# A nanobody on the helical face of an Actinomyces repeat protein

A lone tyrosine stood among leucines and acidic side chains at this site on a tetratricopeptide repeat protein from Actinomyces. The binder was a nanobody of 121 residues.

Target sequence: NLANAYQAAGRLDDAITLFEQTLTDRTRILGPDHPDTLTSLHNLANAYQAAGRLDDAITLFEQTLEDSTHILGPDHPLTLTTRNNLASAYRAAGRFEEADKLFETPSDLEEGDQDSTDHDPDQETGD

Starting nanobody: QVQLVESGGGLVQAGGSLRLSCAASGFTVSSAIMHWYRQAPGKEREWVAAIFLSGGSTHYADSVKGRFTISRDNAKNTVYLQMNSLKPEDTAVYYCNVDDFRPGSGIKDYWGQGTQVTVSA

A model of the two together, with the target as the first chain:
């Protein structure tokens, strides 16, 4: 069992190297905003997650989600898939509050908040 | 909030070496993809090297492979570029970079101001 884990990890390391190279090449050739570059970012995040590198995967899923939302739109398939994969990665890392927040609306965010309504409303004199 | 400060540039003869530093604040370098770029006078900025996230894997442009090494010191939150066997063609302003995209703001890259490297024949 331990030998199998080493073999799987070794193969995943080689795959990660190729995914990193692909991302670097696409960023250089196509630009950071190109849909194929964003897909490569997402694929690398998946590879990190498969290798048990959850924090690295989360970082790239967060970047991909932000970029795909801005560039491709909030309803684009890559954006939707990335949000779900990020939530799964957060939960696998024990970051349950962050996973839940990915699906909250602004009204949901206000339900548990009873503070901060009393900071300085009189300081709207513009500056 | 994010700040990148490059240092270590200078004038060096061909065949010599320099080590550039990029001190980062506002984020953790081992949690990002960190890059070095360079820009020679009258040319477009070109990518040089990258170091990836917690694993620290590295990638290089063909023009610098075998001569340049990107590394980092996580305790100092600093990325380095060791440049050996320098050529006049390496003369450029070198920039440290981290990509960070934000919704609704377009391209948002964080760059330092750069450090000049001049390699004399």
């Amino acid at each position: 069992n331990l030998a199998n884990a080493y073999q799987a990890a070794g193969r995943l390391d080689d795959a990660i190297t190729l995914f990193e190279q692909t991302l670097t090449d696409r960023t250089r050739i196509l630009g950071p905003d190109h849909p194929d570059t964003l897909t490569s970012l997402h694929n690398l995040a998946n590879a990190y997650q498969a290798a048990g590198r959850l924090d690295d995967a989360i970082t790239l899923f967060e970047q991909t989600l932000e970029d795909s939302t801005h560039i491709l739109g909030p309803d684009h398939p890559l954006t939707l898939t990335t949000r779900n994969n990020l939530a799964s990665a957060y939960r696998a890392a024990g970051r349950f509050e962050e996973a839940d927040k990915l699906f909250e609306t602004p009204s949901d965010l206000e339900e548990g908040d009873q503070d901060s309504t009393d900071h300085d409303p009189d300081q709207e004199t513009g500056d | 909030q994010v700040q990148l400060v490059e240092s270590g540039g200078g004038l060096v003869q061909a065949g010599g070496s320099l080590r550039l530093s990029c001190a980062a604040s506002g984020f953790t370098v081992s949690s990002a993809i960190m890059h070095w770029y360079r820009q020679a006078p009258g040319k477009e900025r070109e990518w040089v090297a990258a170091i990836f996230l917690s694993g620290g894997s590295t990638h290089y442009a063909d023009s610098v492979k075998g001569r340049f090494t990107i590394s980092r010191d996580n305790a100092k939150n600093t990325v380095y570029l060791q440049m050996n066997s320098l050529k006049p063609e390496d003369t450029a302003v070198y920039y440290c970079n981290v990509d960070d995209f934000r919704p609704g703001s377009g391209i948002k890259d964080y760059w330092g101001q750069g450090t000049q490297v001049t390699v004399s024949a």

All structures and effects on binding were computed, not measured. Numbering ran sequentially along each chain, without an antibody scheme. Each mutant was made from, and compared with, the running best, initially the starting nanobody.

## CDR2 and the tyrosine patch

The first mutant changed leucine 53 to tyrosine and serine 54 to lysine in the binding loop CDR2, and glycine 106 to glutamine in CDR3. Leu53 had rested against target Tyr48, Asp56, Thr59 and Leu60, Ser54 had hydrogen-bonded to target Asp56, and Gly106 had lacked a steady partner. The predicted result was a large loss of binding. No reliable pose emerged, and the blame could not be divided.

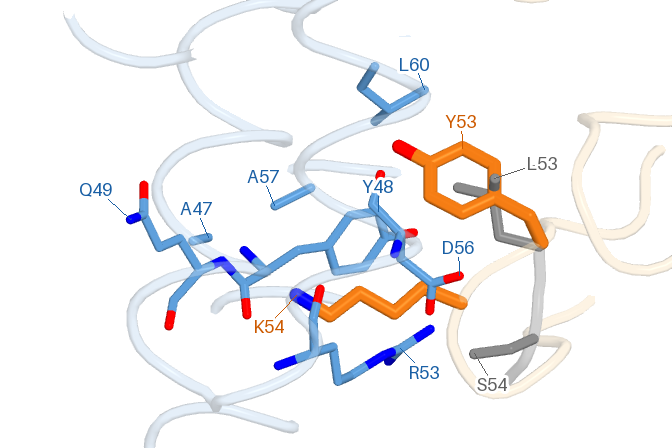
Leucine 53 to tyrosine and serine 54 to lysine, overlaid on the earlier pose, with old side chains gray, new ones orange, and target residues including Tyr48, Asp56 and Leu60 blue. Only one of the repeated predictions is pictured each time, with dashes for its possible hydrogen bonds; some don't hold up in repeat predictions, and the text doesn't count them.

Leucine 53 to proline altered only the residue lying on target Tyr48 and Leu60. With this replacement, affinity was expected to decrease sharply. The nanobody could no longer be placed with confidence, perhaps because proline both shortened the hydrophobic reach and constrained the loop.

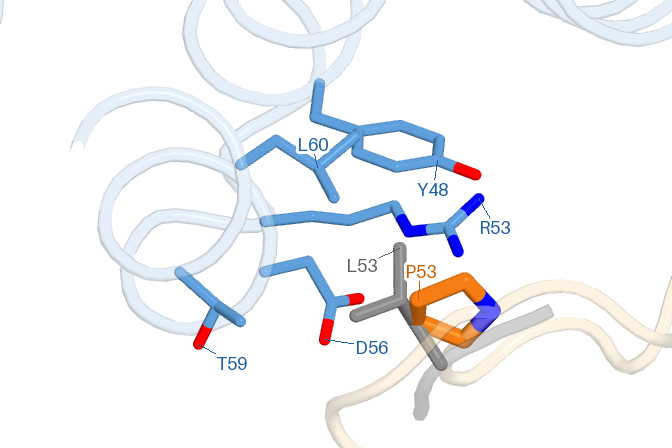
Leucine 53 to proline beside target Tyr48, Asp56, Thr59 and Leu60.

Serine 54 to arginine, serine 57 to arginine and phenylalanine 101 to tyrosine came together. The serines had hydrogen-bonded to target Asp56 and Glu20, respectively, and Phe101 had leaned on target Gln63. With these in place, modelled binding fell. Arg54 formed a salt bridge with target Asp56, Arg57 did so with target Asp13 and Glu20, and Tyr101 kept the old contact. Arg57 also approached target Arg53, so repulsion and added bulk may have outweighed the new charge pairs.

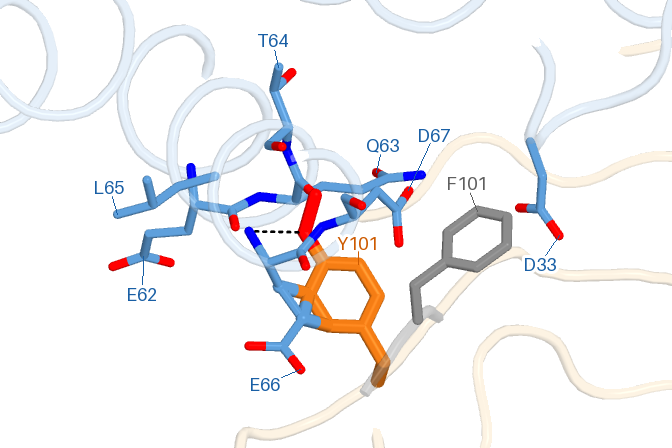
Phenylalanine 101 to tyrosine near target Gln63, Glu66 and Asp67.

Serine 54 to arginine was then made alone, where both backbone and hydroxyl had bonded to target Asp56. In the prediction, this mutant performed far worse than the running best. It had no dependable pose, suggesting that opposite charge was a poor substitute for serine's close fit, and that the previous mutant's other replacements had cushioned the loss.

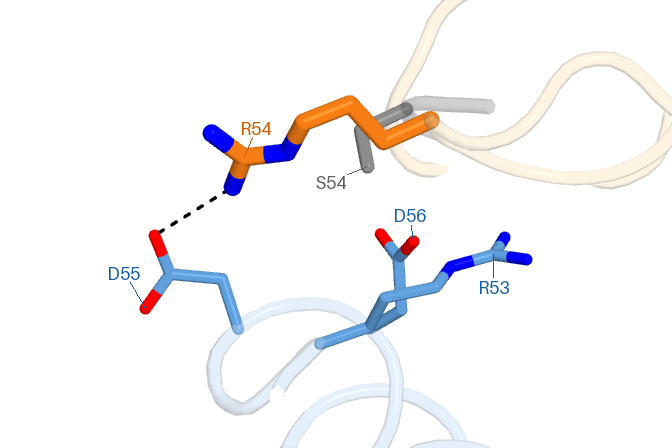
Serine 54 to arginine near target Arg53, Asp55 and Asp56.

Phenylalanine 52 to arginine replaced a ring that had covered target Glu20, Leu23 and Leu44. The computed verdict on binding was a loss. The nanobody adopted a different pose, with Arg52 forming salt bridges to target Asp33 and Asp67 and touching target Ile71. The original leucine surface probably suited a nonpolar ring better than a charge.

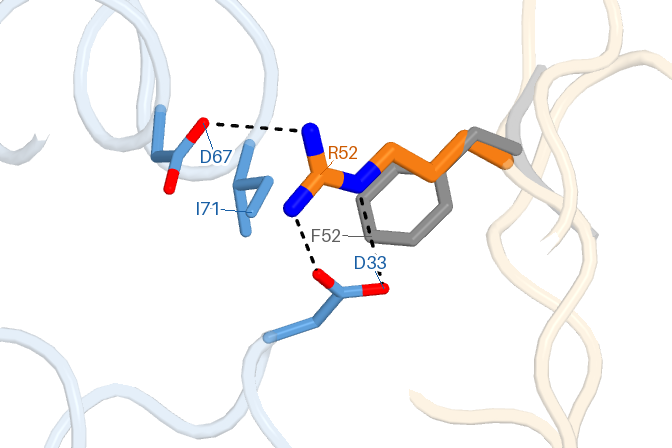
Phenylalanine 52 to arginine near target Asp33, Asp67 and Ile71, with the old binder overlaid on the new pose.

The next mutant combined leucine 53 to isoleucine, serine 54 to isoleucine and glycine 104 to leucine. Leu53 had occupied the tyrosine patch and Ser54 had held target Asp56, while Gly104 had no lasting contact. Affinity was forecast to drop steeply, and no convincing complex formed. Branching close to the backbone may have crowded CDR2, although no replacement was isolated.

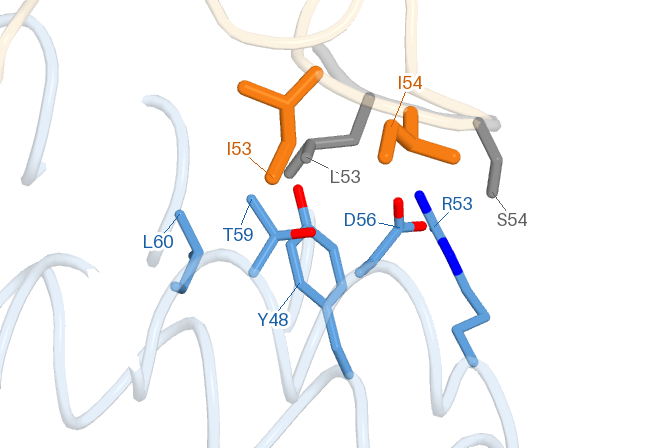
Leucine 53 to isoleucine and serine 54 to isoleucine beside target Tyr48, Asp56 and Leu60.

## The margins of CDR2 and its neighbouring loops

Serine 31 to tyrosine, in CDR1, accompanied phenylalanine 52 to tyrosine and glycine 55 to serine. Ser31 had grazed target Thr59, Phe52 had lain on target Leu23 and Leu44, and Gly55 had brushed target Arg53 and Asp56. With all three in place, predicted binding fell heavily and the pose became uncertain. A hydroxyl facing the leucines and the loss of glycine's flexibility were both plausible causes.

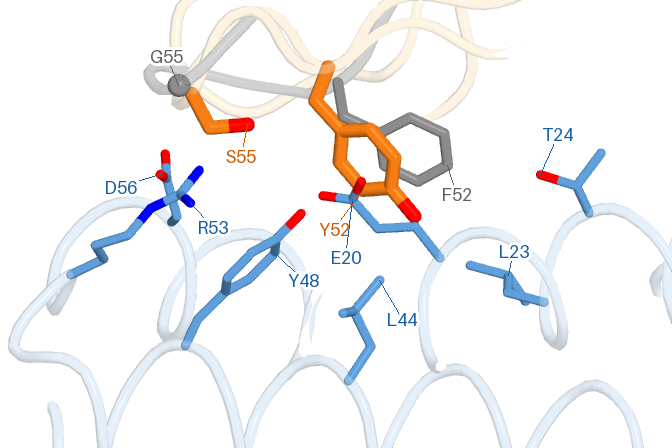
Phenylalanine 52 to tyrosine and glycine 55 to serine, overlaid on the earlier pose near target Leu23, Leu44, Arg53 and Asp56.

Glycine 55 to alanine was joined by aspartate 100 to serine and serine 105 to valine. Gly55 had skirted target Arg53 and Asp56, Asp100 had sat near the like charge of target Glu66, and Ser105 had no regular partner. The mutant was predicted to fare far worse than the running best. No trustworthy pose remained, so any relief of repulsion was apparently outweighed.

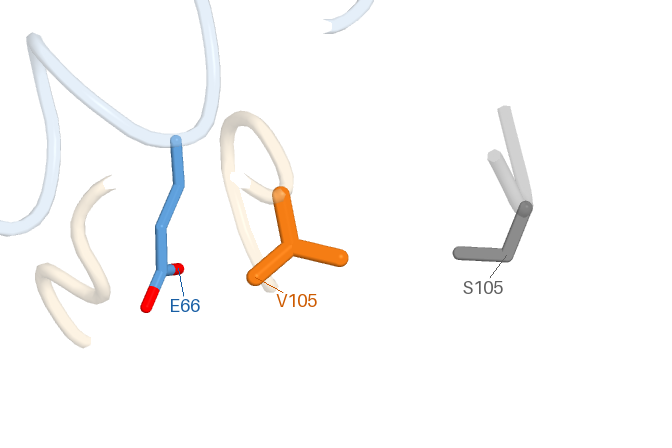
Serine 105 to valine, overlaid on the earlier pose near target Glu66.

Another mutant carried phenylalanine 52 to valine, serine 54 to glutamine and phenylalanine 101 to lysine. Phe52 had met target Glu20, Leu23 and Leu44, Ser54 target Asp56, and Phe101 target Gln63. The binding prediction was a large loss. The complex was left ill defined, possibly because aromatic packing and short-range hydrogen bonding were disturbed at once.

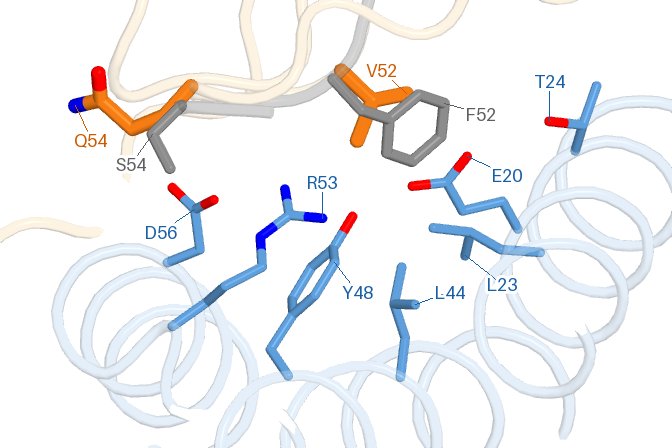
Phenylalanine 52 to valine and serine 54 to glutamine near target Leu23, Leu44 and Asp56.

Leucine 53 to asparagine, serine 54 to histidine and histidine 59 to tyrosine followed. Leu53 and Ser54 had engaged the patch around target Tyr48 and Asp56, while His59 had hydrogen-bonded to target Glu20 and Gln21. Affinity was expected to decrease greatly, and no secure pose was found. A polar amide may have suited the leucine's seat poorly, but the other replacements could equally have contributed.

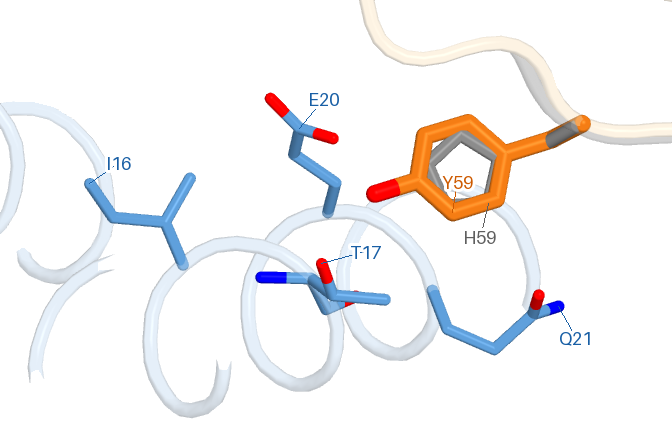
Histidine 59 to tyrosine, overlaid on the earlier pose near target Thr17, Glu20 and Gln21.

Serine 31 to glutamine, leucine 53 to methionine and histidine 59 to serine altered, in turn, a light touch on target Thr59, the packing around target Tyr48, and the bonds to target Glu20 and Gln21. With these in place, computed binding fell. Gln31 stayed peripheral and Met53 kept leucine's partners, whereas Ser59 bonded to target Thr24 instead. The loss of histidine's contacts was a likely cost, though methionine's flexibility may also have mattered.

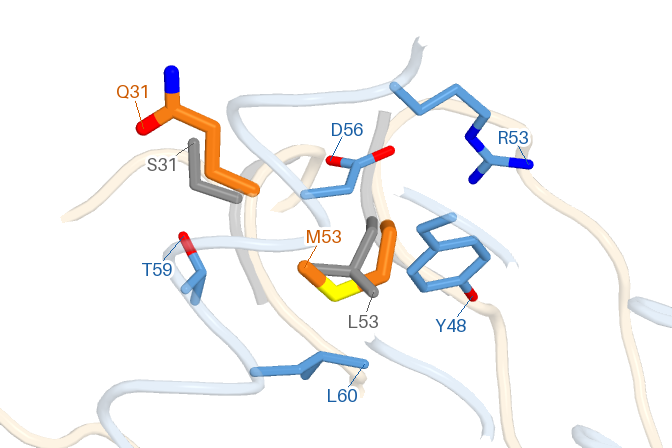
Leucine 53 to methionine and serine 31 to glutamine near target Tyr48, Thr59 and Leu60.

Glycine 55 to arginine added a long side chain where the loop had only skimmed target Arg53 and Asp56. As modelled, it performed far worse than the running best. No pose was firm enough to show why, but crowding, backbone strain or repulsion from target Arg53 could have been responsible.

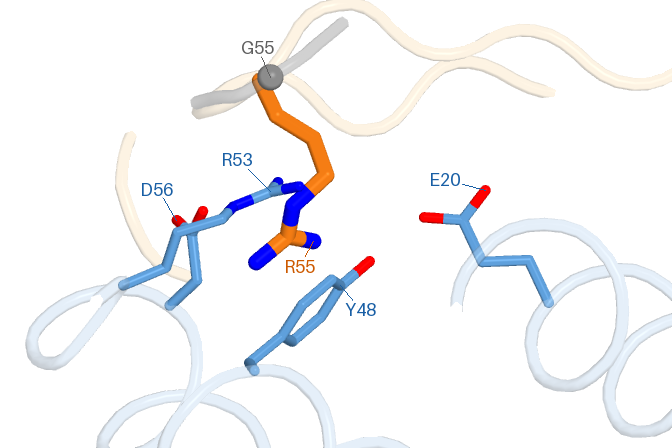
Glycine 55 to arginine, overlaid on the earlier pose near target Tyr48, Arg53 and Asp56.

## CDR3 and the wider interface

Aspartate 99 to leucine, still on the starting nanobody, replaced a CDR3 residue in faint contact with target Gln63. The predicted effect on binding was a gain, and the mutant became the running best. Leu99 settled against Pro32 in a target loop. It probably helped by offering the proline ring a nonpolar partner, and perhaps by removing negative charge near an acidic surface.

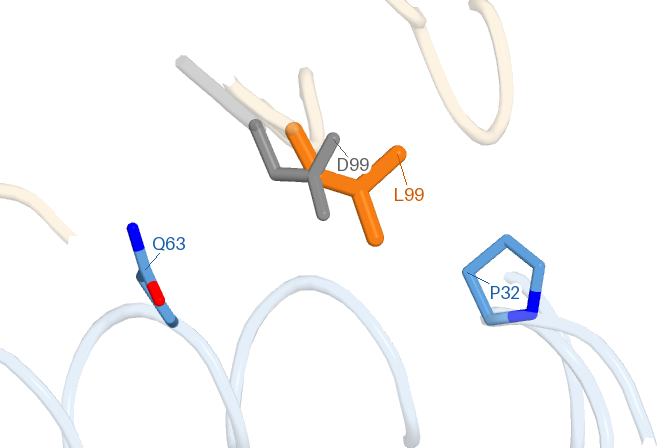
Aspartate 99 to leucine near target Pro32 and Gln63.

Onto that design came serine 31 to lysine, proline 103 to arginine and glycine 104 to tryptophan. The old residues had only just reached target Thr59, Glu66 and His70, respectively. Affinity was expected to increase, and all three were carried forward. Trp104 spread across target Glu66, His70 and Ile71, and binder Phe101 gained contact with target Glu66. Lys31 remained marginal and Arg103 had no steady partner, so the contacts pointed to the broad indole ring, although this mutant could not establish its share.

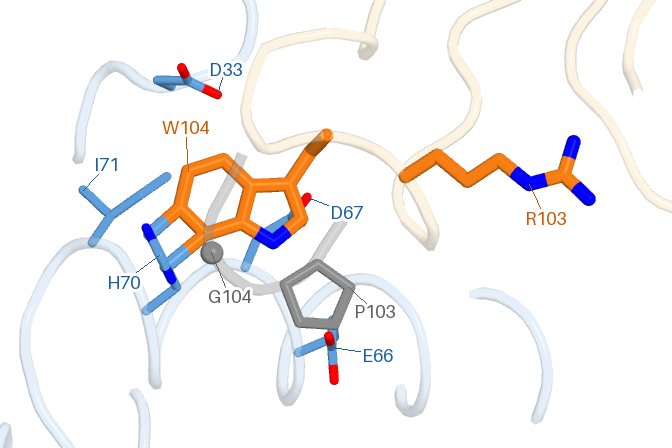
Glycine 104 to tryptophan and proline 103 to arginine near target Glu66, His70 and Ile71, with the old binder overlaid on the new pose.

Isoleucine 33 to leucine changed a CDR1 residue that lightly touched target Leu23 in the running best. With leucine in place, predicted binding fell. The same light touch persisted, so the contacts did not explain the result.

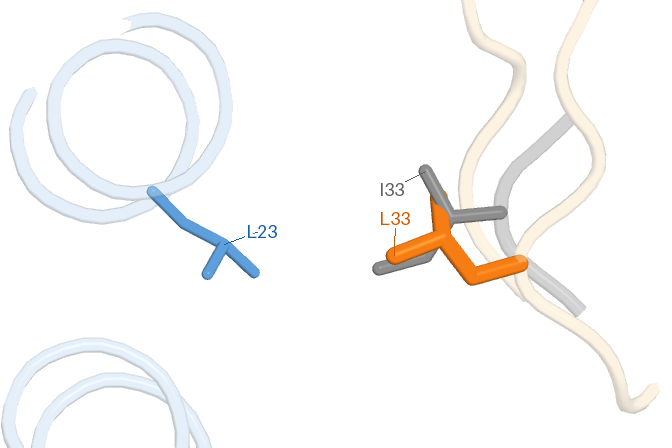
Isoleucine 33 to leucine beside target Leu23.

Serine 54 to leucine returned to the residue whose backbone and side chain bonded to target Asp56. The mutant was computed to perform far worse than the running best. Leu54 kept the backbone bond and lay against the aspartate, but the side-chain bond was gone. Together with the earlier replacements here, this suggested that the position needed a small hydroxyl-bearing residue.

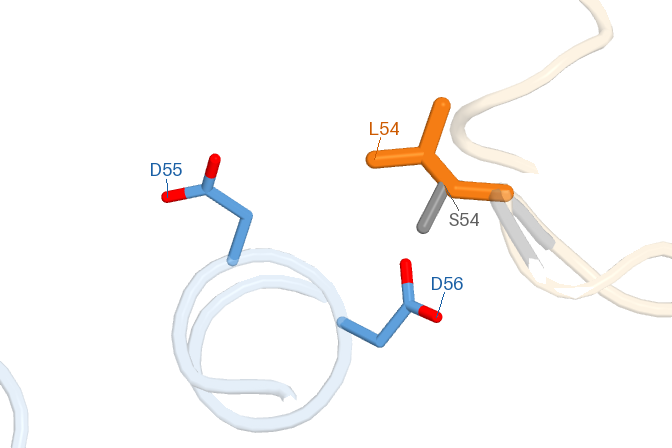
Serine 54 to leucine beside target Asp55 and Asp56.

Tryptophan 104 to serine exchanged the ring lying on target Glu66, His70 and Ile71 for a small polar group. The prediction for binding was a loss. Ser104 found no stable partner, and binder Phe101 lost its contact with target Glu66. Because Lys31 and Arg103 were retained, this isolated a contribution from tryptophan, probably through its own packing and support of Phe101.

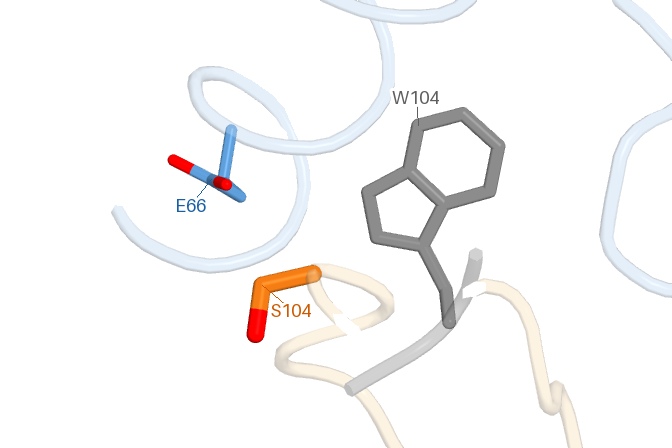
Tryptophan 104 to serine near target Glu66, with the old binder overlaid on the new pose.

## The interface as a whole

The best design carried serine 31 to lysine, aspartate 99 to leucine, proline 103 to arginine and glycine 104 to tryptophan. It was predicted to bind far better than the starting nanobody, with a confidently modelled interface.

Final nanobody: QVQLVESGGGLVQAGGSLRLSCAASGFTVSKAIMHWYRQAPGKEREWVAAIFLSGGSTHYADSVKGRFTISRDNAKNTVYLQMNSLKPEDTAVYYCNVLDFRRWSGIKDYWGQGTQVTVSA

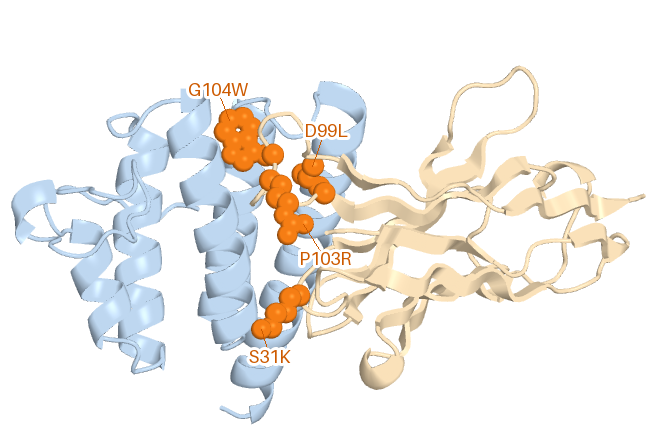
The final complex, with the target pale blue, the binder pale orange and the side chains that differed from the start as orange spheres.

The predictions favored leaving CDR2 intact. Its hydrophobic part was an aromatic Phe52 against target Glu20 and Leu44, and an aliphatic Leu53 on the patch around target Tyr48 and Leu60. Its polar part was a small Ser54 bonded to target Asp56, with Ser57 and His59 bonded to target Glu20, although those last two were never changed alone. Glycine was preferred at binder position 55 and isoleucine at 33. Framework Trp47, never varied, rested on target Thr24 and Arg28.

In CDR3, the predictions favored added hydrophobic surface: leucine at 99 against target Pro32 and tryptophan at 104 across target Glu66, His70 and Ile71, alongside the existing Phe101. The separate worth of binder Lys31 and Arg103 remained unknown. The predictions disfavored larger residues at binder positions 54 and 55, proline at 53, a small residue at 104, and arginine wherever it was tried in CDR2, even when this acidic target offered it a salt bridge.